An arginine projected from a β-strand at the binding site of the target, a peptidyl-prolyl cis-trans isomerase, placing a positive charge beside a patch of nonpolar side chains. A 67-residue minibinder was varied against this site, each design being compared with its parent, the best sequence up to that point. All structures and binding effects were computed rather than measured, and may be mistaken.

The target sequence was: MKVATISTNKGDIRLELFADKAPKTVANFEKLASEGFYDGLKFHRVIEDFMIQTGCPNGTGTGGPGYTFEDEFHPELKHSGPGVLSMANAGPNTNGSQFFITHVKTDWLDGKHSVFGQVIGDSQDVVDSIQQGDVMEKVSVTEE

The starting binder was: KYYKAELIEVKPLSKLVKKVLVALLEDIANNGGNPEGANGVFLDELKAQLPDFDIDDYEYTVEEVEQ

The predicted pose of the binder on its target:
Amino acid sequence: MKVATISTNKGDIRLELFADKAPKTVANFEKLASEGFYDGLKFHRVIEDFMIQTGCPNGTGTGGPGYTFEDEFHPELKHSGPGVLSMANAGPNTNGSQFFITHVKTDWLDGKHSVFGQVIGDSQDVVDSIQQGDVMEKVSVTEE
Amino acid sequence: KYYKAELIEVKPLSKLVKKVLVALLEDIANNGGNPEGANGVFLDELKAQLPDFDIDDYEYTVEEVEQ
């Protein structure tokens, strides 16, 4: 099982990555994490009772890794509750580096944003404590 | 430089929809004012809550702030 650990100034967020059902999206995230791309980036958007968004290299929501890639949807992967890990975008087939984690079910996003993981353990409490301007101090992916 | 947006509300909006719309407008302001390629998460939320959503129907102010 591939696990992402996002170490923040508020604690660690641990996520299962769905490498079998979303292999392209997980591979992109893992590559960027291994390069230190996410280290030091802010949660530039936090909307209470909706989601937290991050992964922008300039911290303003206007940026990515210098490329985009196609949406990767799987019928079993839905925005079905809190703690869903999904790609932010600027419309169809514009995935880059930015992602969001849900506070609540957001199923109107199904088929529009590529789900690729979920929060595990008790770390939803950390997700729920994140405020705009909080920092991803380190992002790592391990096999567990 | 960082920009904040403030909505000049002419229609009643729910608390959540207002927050999302303000966030979308701020993201546009921080992207040089270009609404093309706007934040898809917020746009998809707004379209789900407001079937006839059109960003041009809303008035707002933008202010540069210290980050």

The binder's first helix ran past that arginine, Arg45, and the target's Ile47 and Glu48. Its second helix laid Val41 and Phe42 against the nonpolar patch around the target's Phe50 and Met51, then continued toward the target's Trp108 and Lys112.

When methionine was introduced in place of the binder's Glu45, predicted binding improved greatly. The glutamate, in the second helix, had lain against the target's Phe50 and Trp108 and hydrogen-bonded to the latter. Methionine gave up that bond but kept both aromatic neighbors. A flexible, nonpolar chain probably suited these rings better than a carboxylate, which is costly to remove from water. This design became the parent.

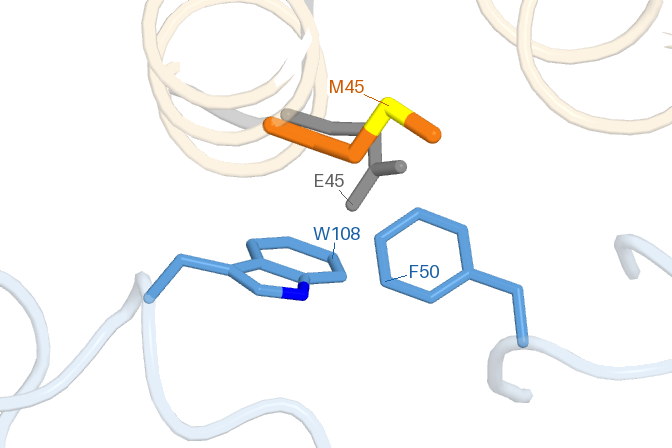
Methionine in place of Glu45 beside the target's Phe50 and Trp108, with the old side chain gray, the new one orange and target residues blue. These views use one predicted model apiece and draw its polar contacts as dashes; a bond that most other predictions lack is treated as absent in the text.

Given glutamate in place of Val20 and glycine in place of Ala48, modelled binding dropped sharply. The valine had rested on the target's Ile47 and Phe50, and the alanine on its Trp108. The new complex could not be placed reliably. Charge against a nonpolar surface and a helix loosened by glycine were both plausible causes.

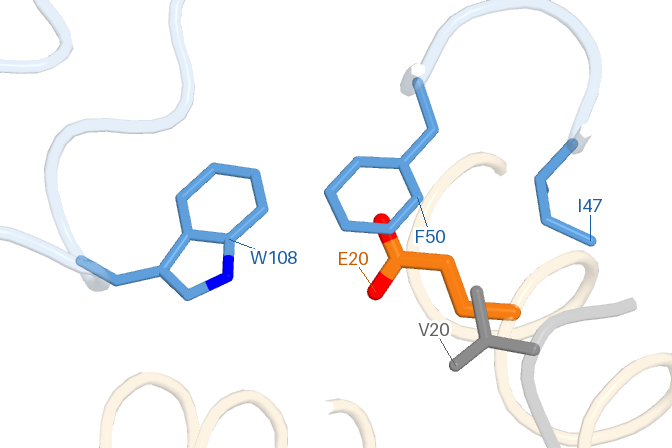
Glutamate in place of Val20, with the target's Ile47, Phe50 and Trp108.

The design with histidine in place of Asn31 and aspartate in place of Asn39 behaved in the model as a weaker binder. At the end of the first helix, histidine added the target's Thr60 to an existing contact with Thr62. In the following loop, however, aspartate lost the asparagine's hydrogen bond to the target's Gln53, and the binder's Ala23 and Glu26 lost contacts with the target's Arg45. These losses may have outweighed the gain.

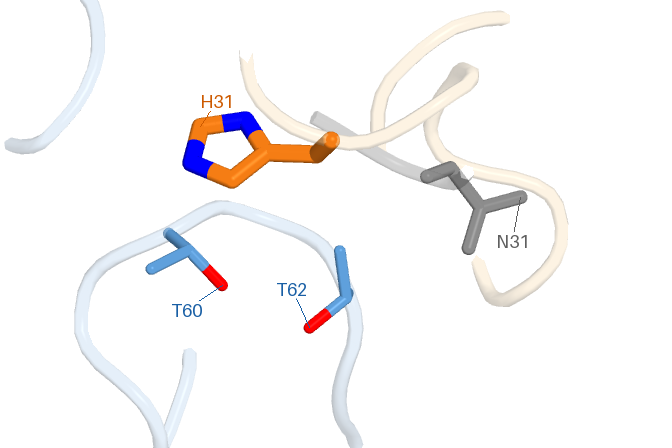
Histidine in place of Asn31, with the target's Thr60 and Thr62.

For histidine in place of Asn31, lysine in place of Gly37 and glutamate in place of Asp44, the prediction was enhanced binding. Histidine stayed against the target's Thr62, and the loop lysine only grazed its Ala90. The longer acid at position 44 exchanged a hydrogen bond to the target's His113 for a salt bridge with Lys112 and contact with Leu109. The binder's Asn30 also gained a hydrogen bond to the backbone of the target's Thr60, while its Asp27 lost a salt bridge to Arg45. The reach to Lys112 was an attractive explanation, though untested alone. All three substitutions were carried forward.

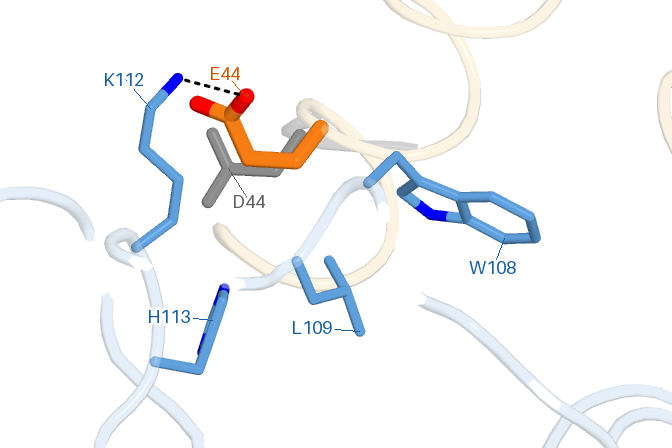
Glutamate in place of Asp44, with the target's Trp108, Leu109, Lys112 and His113.

When the parent received methionine in place of Phe42, arginine in place of Glu44 and tryptophan in place of Met45, predicted binding declined steeply. Position 42 lost the target's Phe50 and Met51, and position 45 lost its Trp108. Arginine hydrogen-bonded to the target's Asn89 and His113, but set a positive charge near Lys112 where there had been a salt bridge. Poorer packing and repulsion may both have contributed.

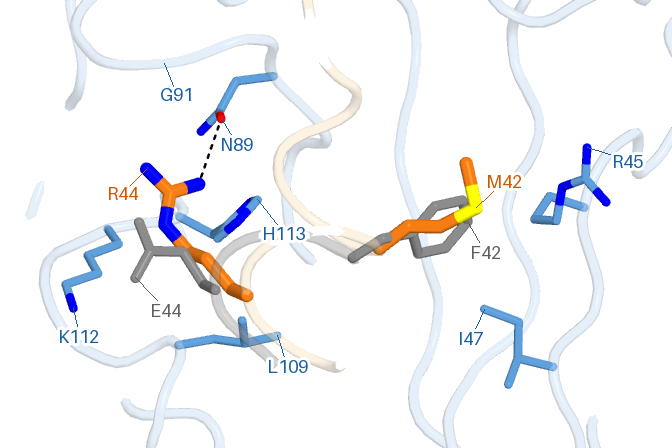
Arginine in place of Glu44 and methionine in place of Phe42, with target residues including Arg45, Ile47 and Lys112.

With threonine in place of Asp27, computed binding fell markedly. This first-helix aspartate had only brushed the target's Arg45 and Gly61, and threonine made no lasting contact, so direct interactions explained little. The hydrogen bonds from the binder's Asn30 to the target's Thr60 and from its Gly40 to the target's His113 disappeared, suggesting a shift in how the binder sat.

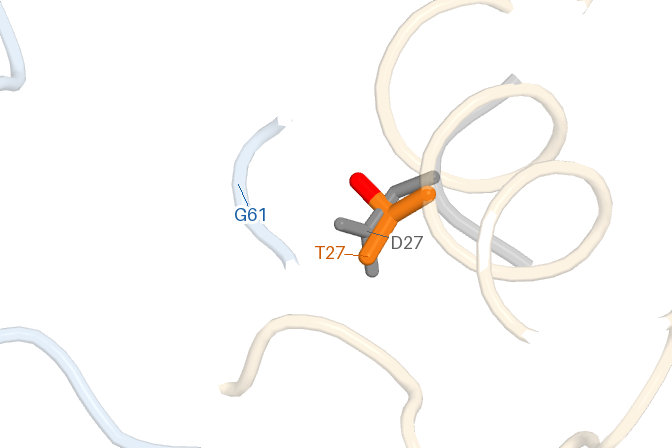
Threonine in place of Asp27, with the target's Gly61.

The design carrying aspartate in place of both Val10 and Asn39 was predicted to be an improved binder. Loop position 10 had no stable contact with the target before or after, and position 39 this time kept its hydrogen bond to the target's Gln53. The contacts did not account for the gain, but the design became the parent. Both Asp39 and His31, unfavorable as a pair earlier, had now been accepted in different company.

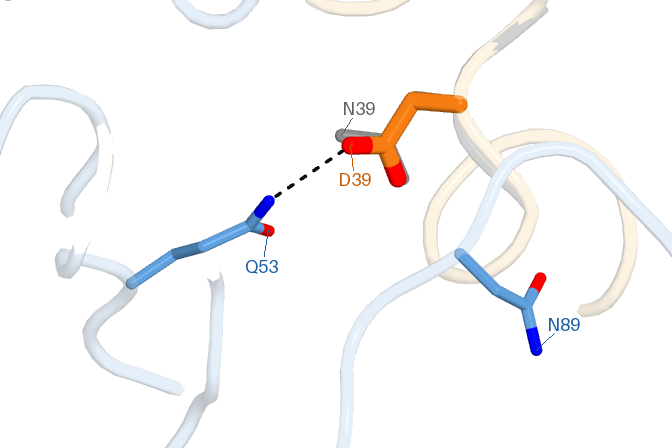
Aspartate in place of Asn39, with the target's Gln53 and Asn89.

For aspartate in place of Phe42, the model indicated greatly reduced binding. The ring had lain against the target's Arg45, Ile47 and Met51. Aspartate replaced this packing with a salt bridge to Arg45, which also paired with the binder's Asp39 and released its Ala23 and Glu26. New ion pairs were apparently a poor exchange for a well-fitted nonpolar ring.

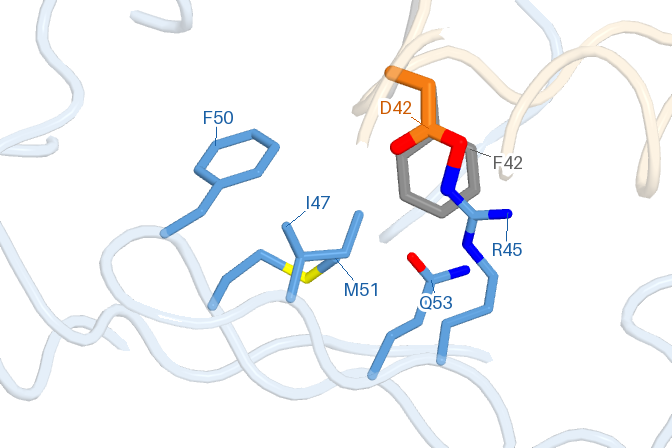
Aspartate in place of Phe42, with the target's Arg45, Ile47, Phe50, Met51 and Gln53.

When glutamate was introduced in place of Ala23, glutamine in place of His31 and arginine in place of Glu44, expected binding declined substantially. Glutamine kept contact with the target's Thr62. Glu23 formed a salt bridge with the target's Arg45, but those from the binder's Glu26 to Arg45 and Lys19 to Glu48 were lost. Arginine again forfeited the pairing with the target's Lys112. The design seemed to give up more charge complementarity than it acquired.

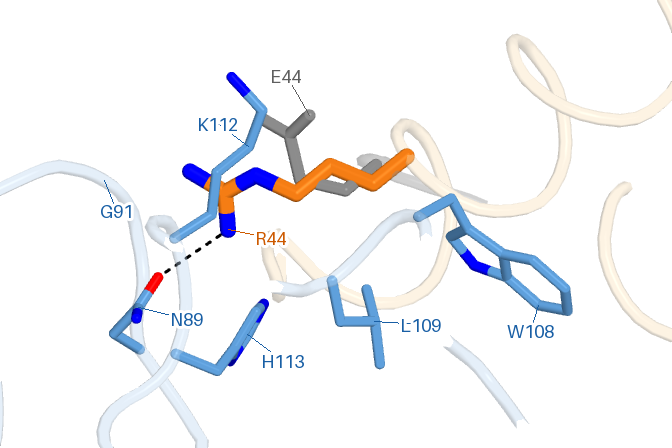
Arginine in place of Glu44, with target residues including Asn89, Leu109, Lys112 and His113.

Given serine in place of Asn30 and leucine in place of Ala48, predicted binding dropped a long way. Serine, perhaps too short, lost the hydrogen bond to the backbone of the target's Thr60. Leucine met the target's Trp108 as alanine had, its extra bulk finding no new partner. Either substitution could have been responsible.

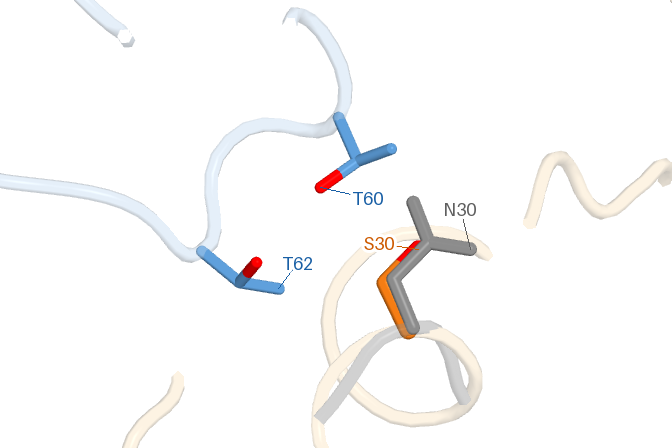
Serine in place of Asn30, with the target's Thr60 and Thr62.

The design with tryptophan in place of Ala23, leucine in place of His31 and tyrosine in place of Gly40 was modelled as a severely compromised binder. No dependable arrangement of the complex emerged. The alanine had sat against the target's Arg45, while the glycine, at the start of the second helix, had come close enough for its backbone to hydrogen-bond with the target's Asn89 and His113. Large rings may have obstructed either approach.

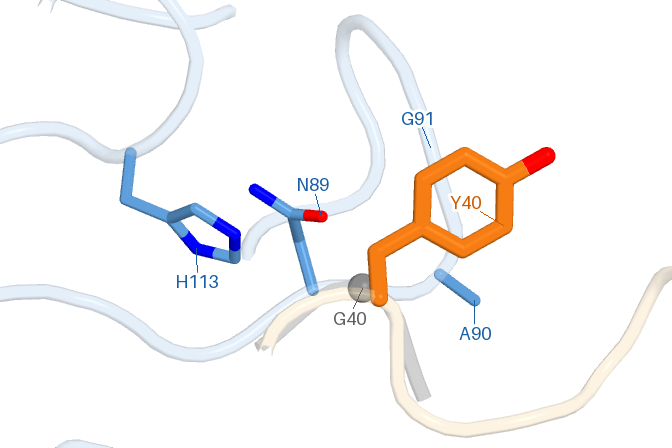
Tyrosine in place of Gly40, with the target's Asn89, Ala90, Gly91 and His113.

For tyrosine in place of Ala23, asparagine in place of His31 and tryptophan in place of Phe42, the prediction was much weaker binding. Here too the binder's position was uncertain. Ala23 and Phe42 had both touched the target's Arg45, so enlarging them together may have crowded it, although the loss of histidine beside the target's Thr62 could also have mattered.

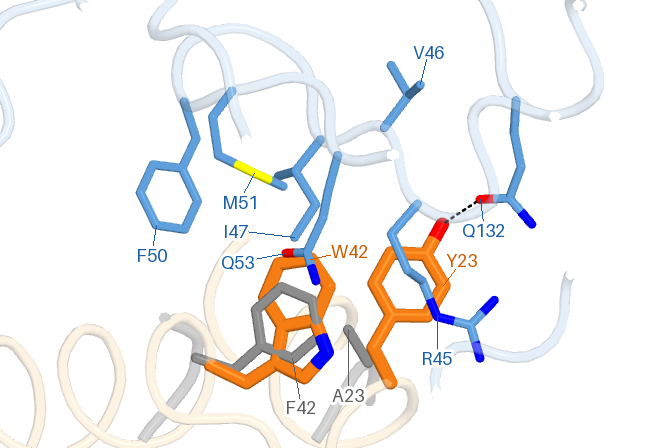
Tryptophan in place of Phe42 and tyrosine in place of Ala23, with target residues including Arg45, Ile47, Phe50 and Met51.

When glycine alone was put in place of His31, computed binding declined sharply. Contact with the target's Thr62 nearly vanished, and the binder's Asn30 and Gly40 lost their hydrogen bonds to the target's Thr60 and His113. A restored salt bridge from its Asp27 to the target's Arg45 did not compensate. A side chain here probably helped to seat the end of the helix.

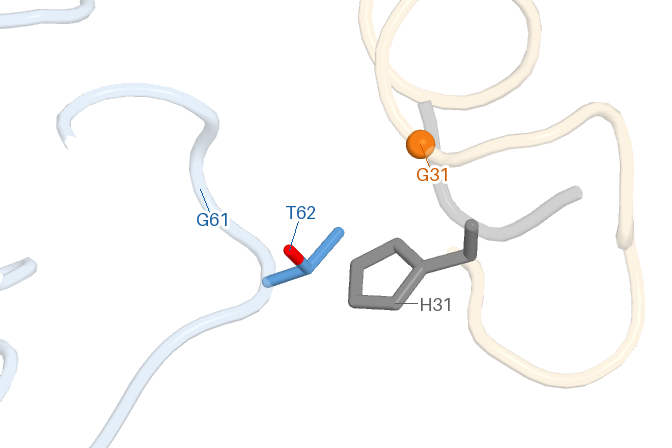
Glycine in place of His31, with the target's Gly61 and Thr62.

With tyrosine in place of Glu26, modelled binding fell heavily. The first-helix glutamate had formed a salt bridge with the target's Arg45, which tyrosine scarcely reached, and the bond from the binder's Asn30 to the target's Thr60 was also lost. Aromatic rings can stack on arginine, but this position appeared to need the negative charge.

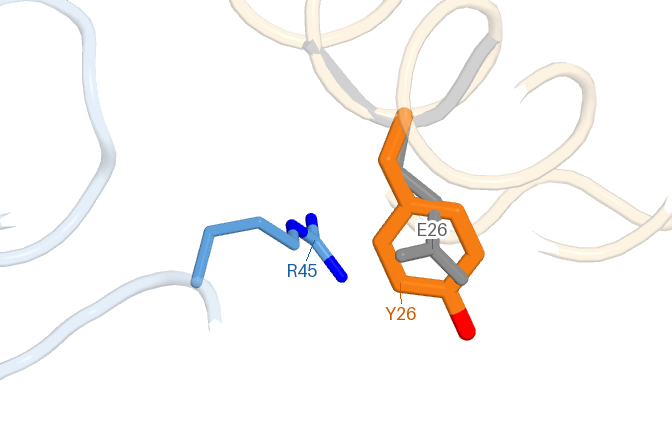
Tyrosine in place of Glu26, with the target's Arg45.

The design bearing methionine in place of Ala38 and isoleucine in place of Val41 behaved computationally as a poorer binder. Loop position 38 still only skimmed the target's Asn89 and Ala90. Isoleucine kept the valine's contacts in the pocket formed by the target's Phe50, Met51, Ala88, Phe100 and His113, and added Gln53. The contacts thus offered no clear cause, though the pocket may already have been full.

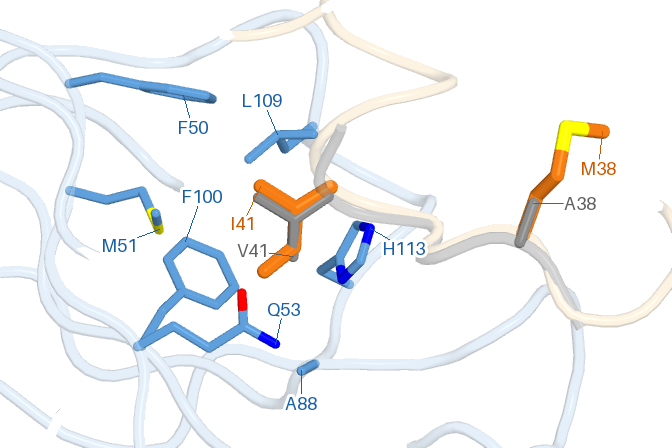
Isoleucine in place of Val41 and methionine in place of Ala38, with target residues including Phe50, Met51, Phe100 and His113.

For glutamate in place of Tyr2, aspartate in place of Ala23 and leucine in place of Met45, the model indicated reduced binding. Leucine retained the target's Phe50 and Trp108, and aspartate paired with its Arg45. However, position 2, in the first strand, lost its packing against the target's Thr60, and the binder's Lys19 left the target's Glu48 and lay near the like-charged Arg45. These disturbances may have contributed, so the effect of leucine remained unresolved.

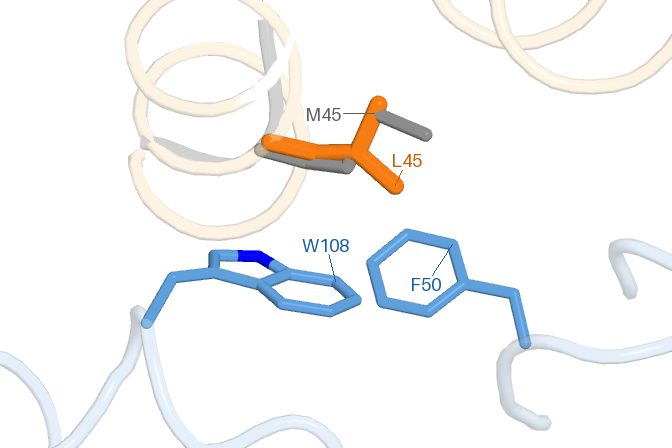
Leucine in place of Met45, with the target's Phe50 and Trp108.

When the parent received glutamate in place of Val41, histidine in place of Phe42 and tyrosine in place of Met45, predicted binding declined drastically. Tyrosine preserved the methionine's aromatic partners. Glutamate hydrogen-bonded to the target's Gln53 and Asn89 but lost Phe50, Met51 and Phe100, while histidine kept only the target's Arg45. Polar contacts apparently could not replace the nonpolar center of the interface.

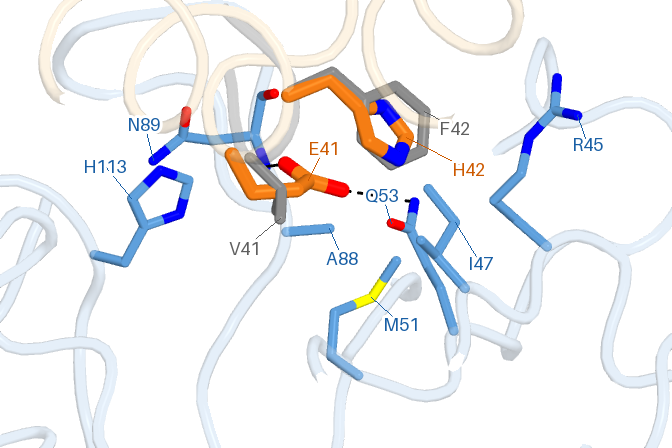
Glutamate in place of Val41 and histidine in place of Phe42, with target residues including Arg45, Met51, Gln53 and Asn89.

Given tyrosine in place of Glu26 and isoleucine in place of Phe42, expected binding dropped steeply. Tyrosine again lost the salt bridge to the target's Arg45, and isoleucine failed to reach its Ile47 and Met51. The binder's Asp27 and Asp39 paired with the arginine instead, without rescuing the design. Since Tyr26 was damaging alone, the share due to isoleucine could not be judged.

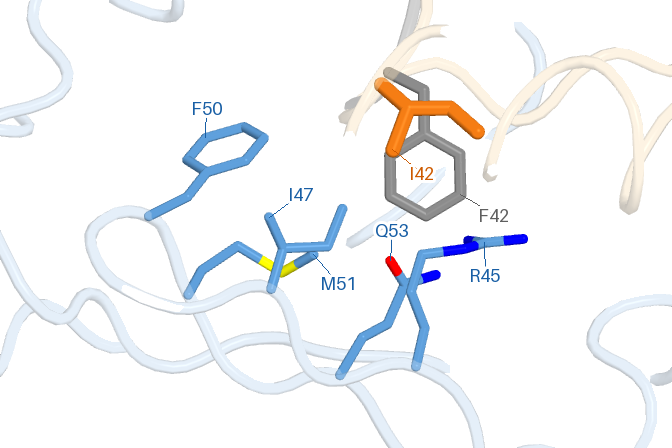
Isoleucine in place of Phe42, with the target's Arg45, Ile47, Phe50, Met51 and Gln53.

The best design overall was therefore the parent carrying Asp10, His31, Lys37, Asp39, Glu44 and Met45. Its interface was modelled with confidence, and it was predicted to bind far better than the starting design.

Its sequence was: KYYKAELIEDKPLSKLVKKVLVALLEDIANHGGNPEKADGVFLEMLKAQLPDFDIDDYEYTVEEVEQ

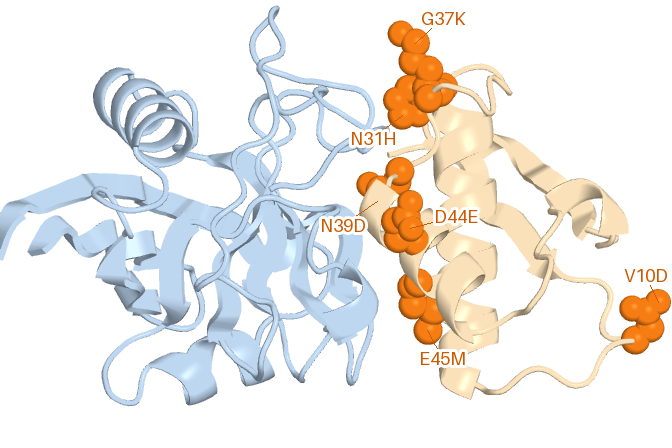
The final complex, with the target pale blue, the binder pale orange and side chains differing from the start as orange spheres.

Taken together, the predictions favored a closely fitted nonpolar center: valine at binder position 41 in the pocket beside the target's Phe100, phenylalanine at 42 against its Ile47 and Met51, and methionine at 45 against its Phe50 and Trp108. Around this center they favored glutamate at 26 for the target's Arg45, aspartate at 27, and a side chain such as histidine at 31 against its Thr62. Evidence from combined substitutions, which was less certain, supported glutamate at 44 for the target's Lys112, asparagine at 30 for the backbone of its Thr60, valine at 20, glycine at 40 and alanine at 23 and 48. The predictions argued against charge in the nonpolar center, bulky rings where the binder approached closely, a positive residue facing the target's Lys112, and new salt bridges to its Arg45 made at the expense of existing contacts.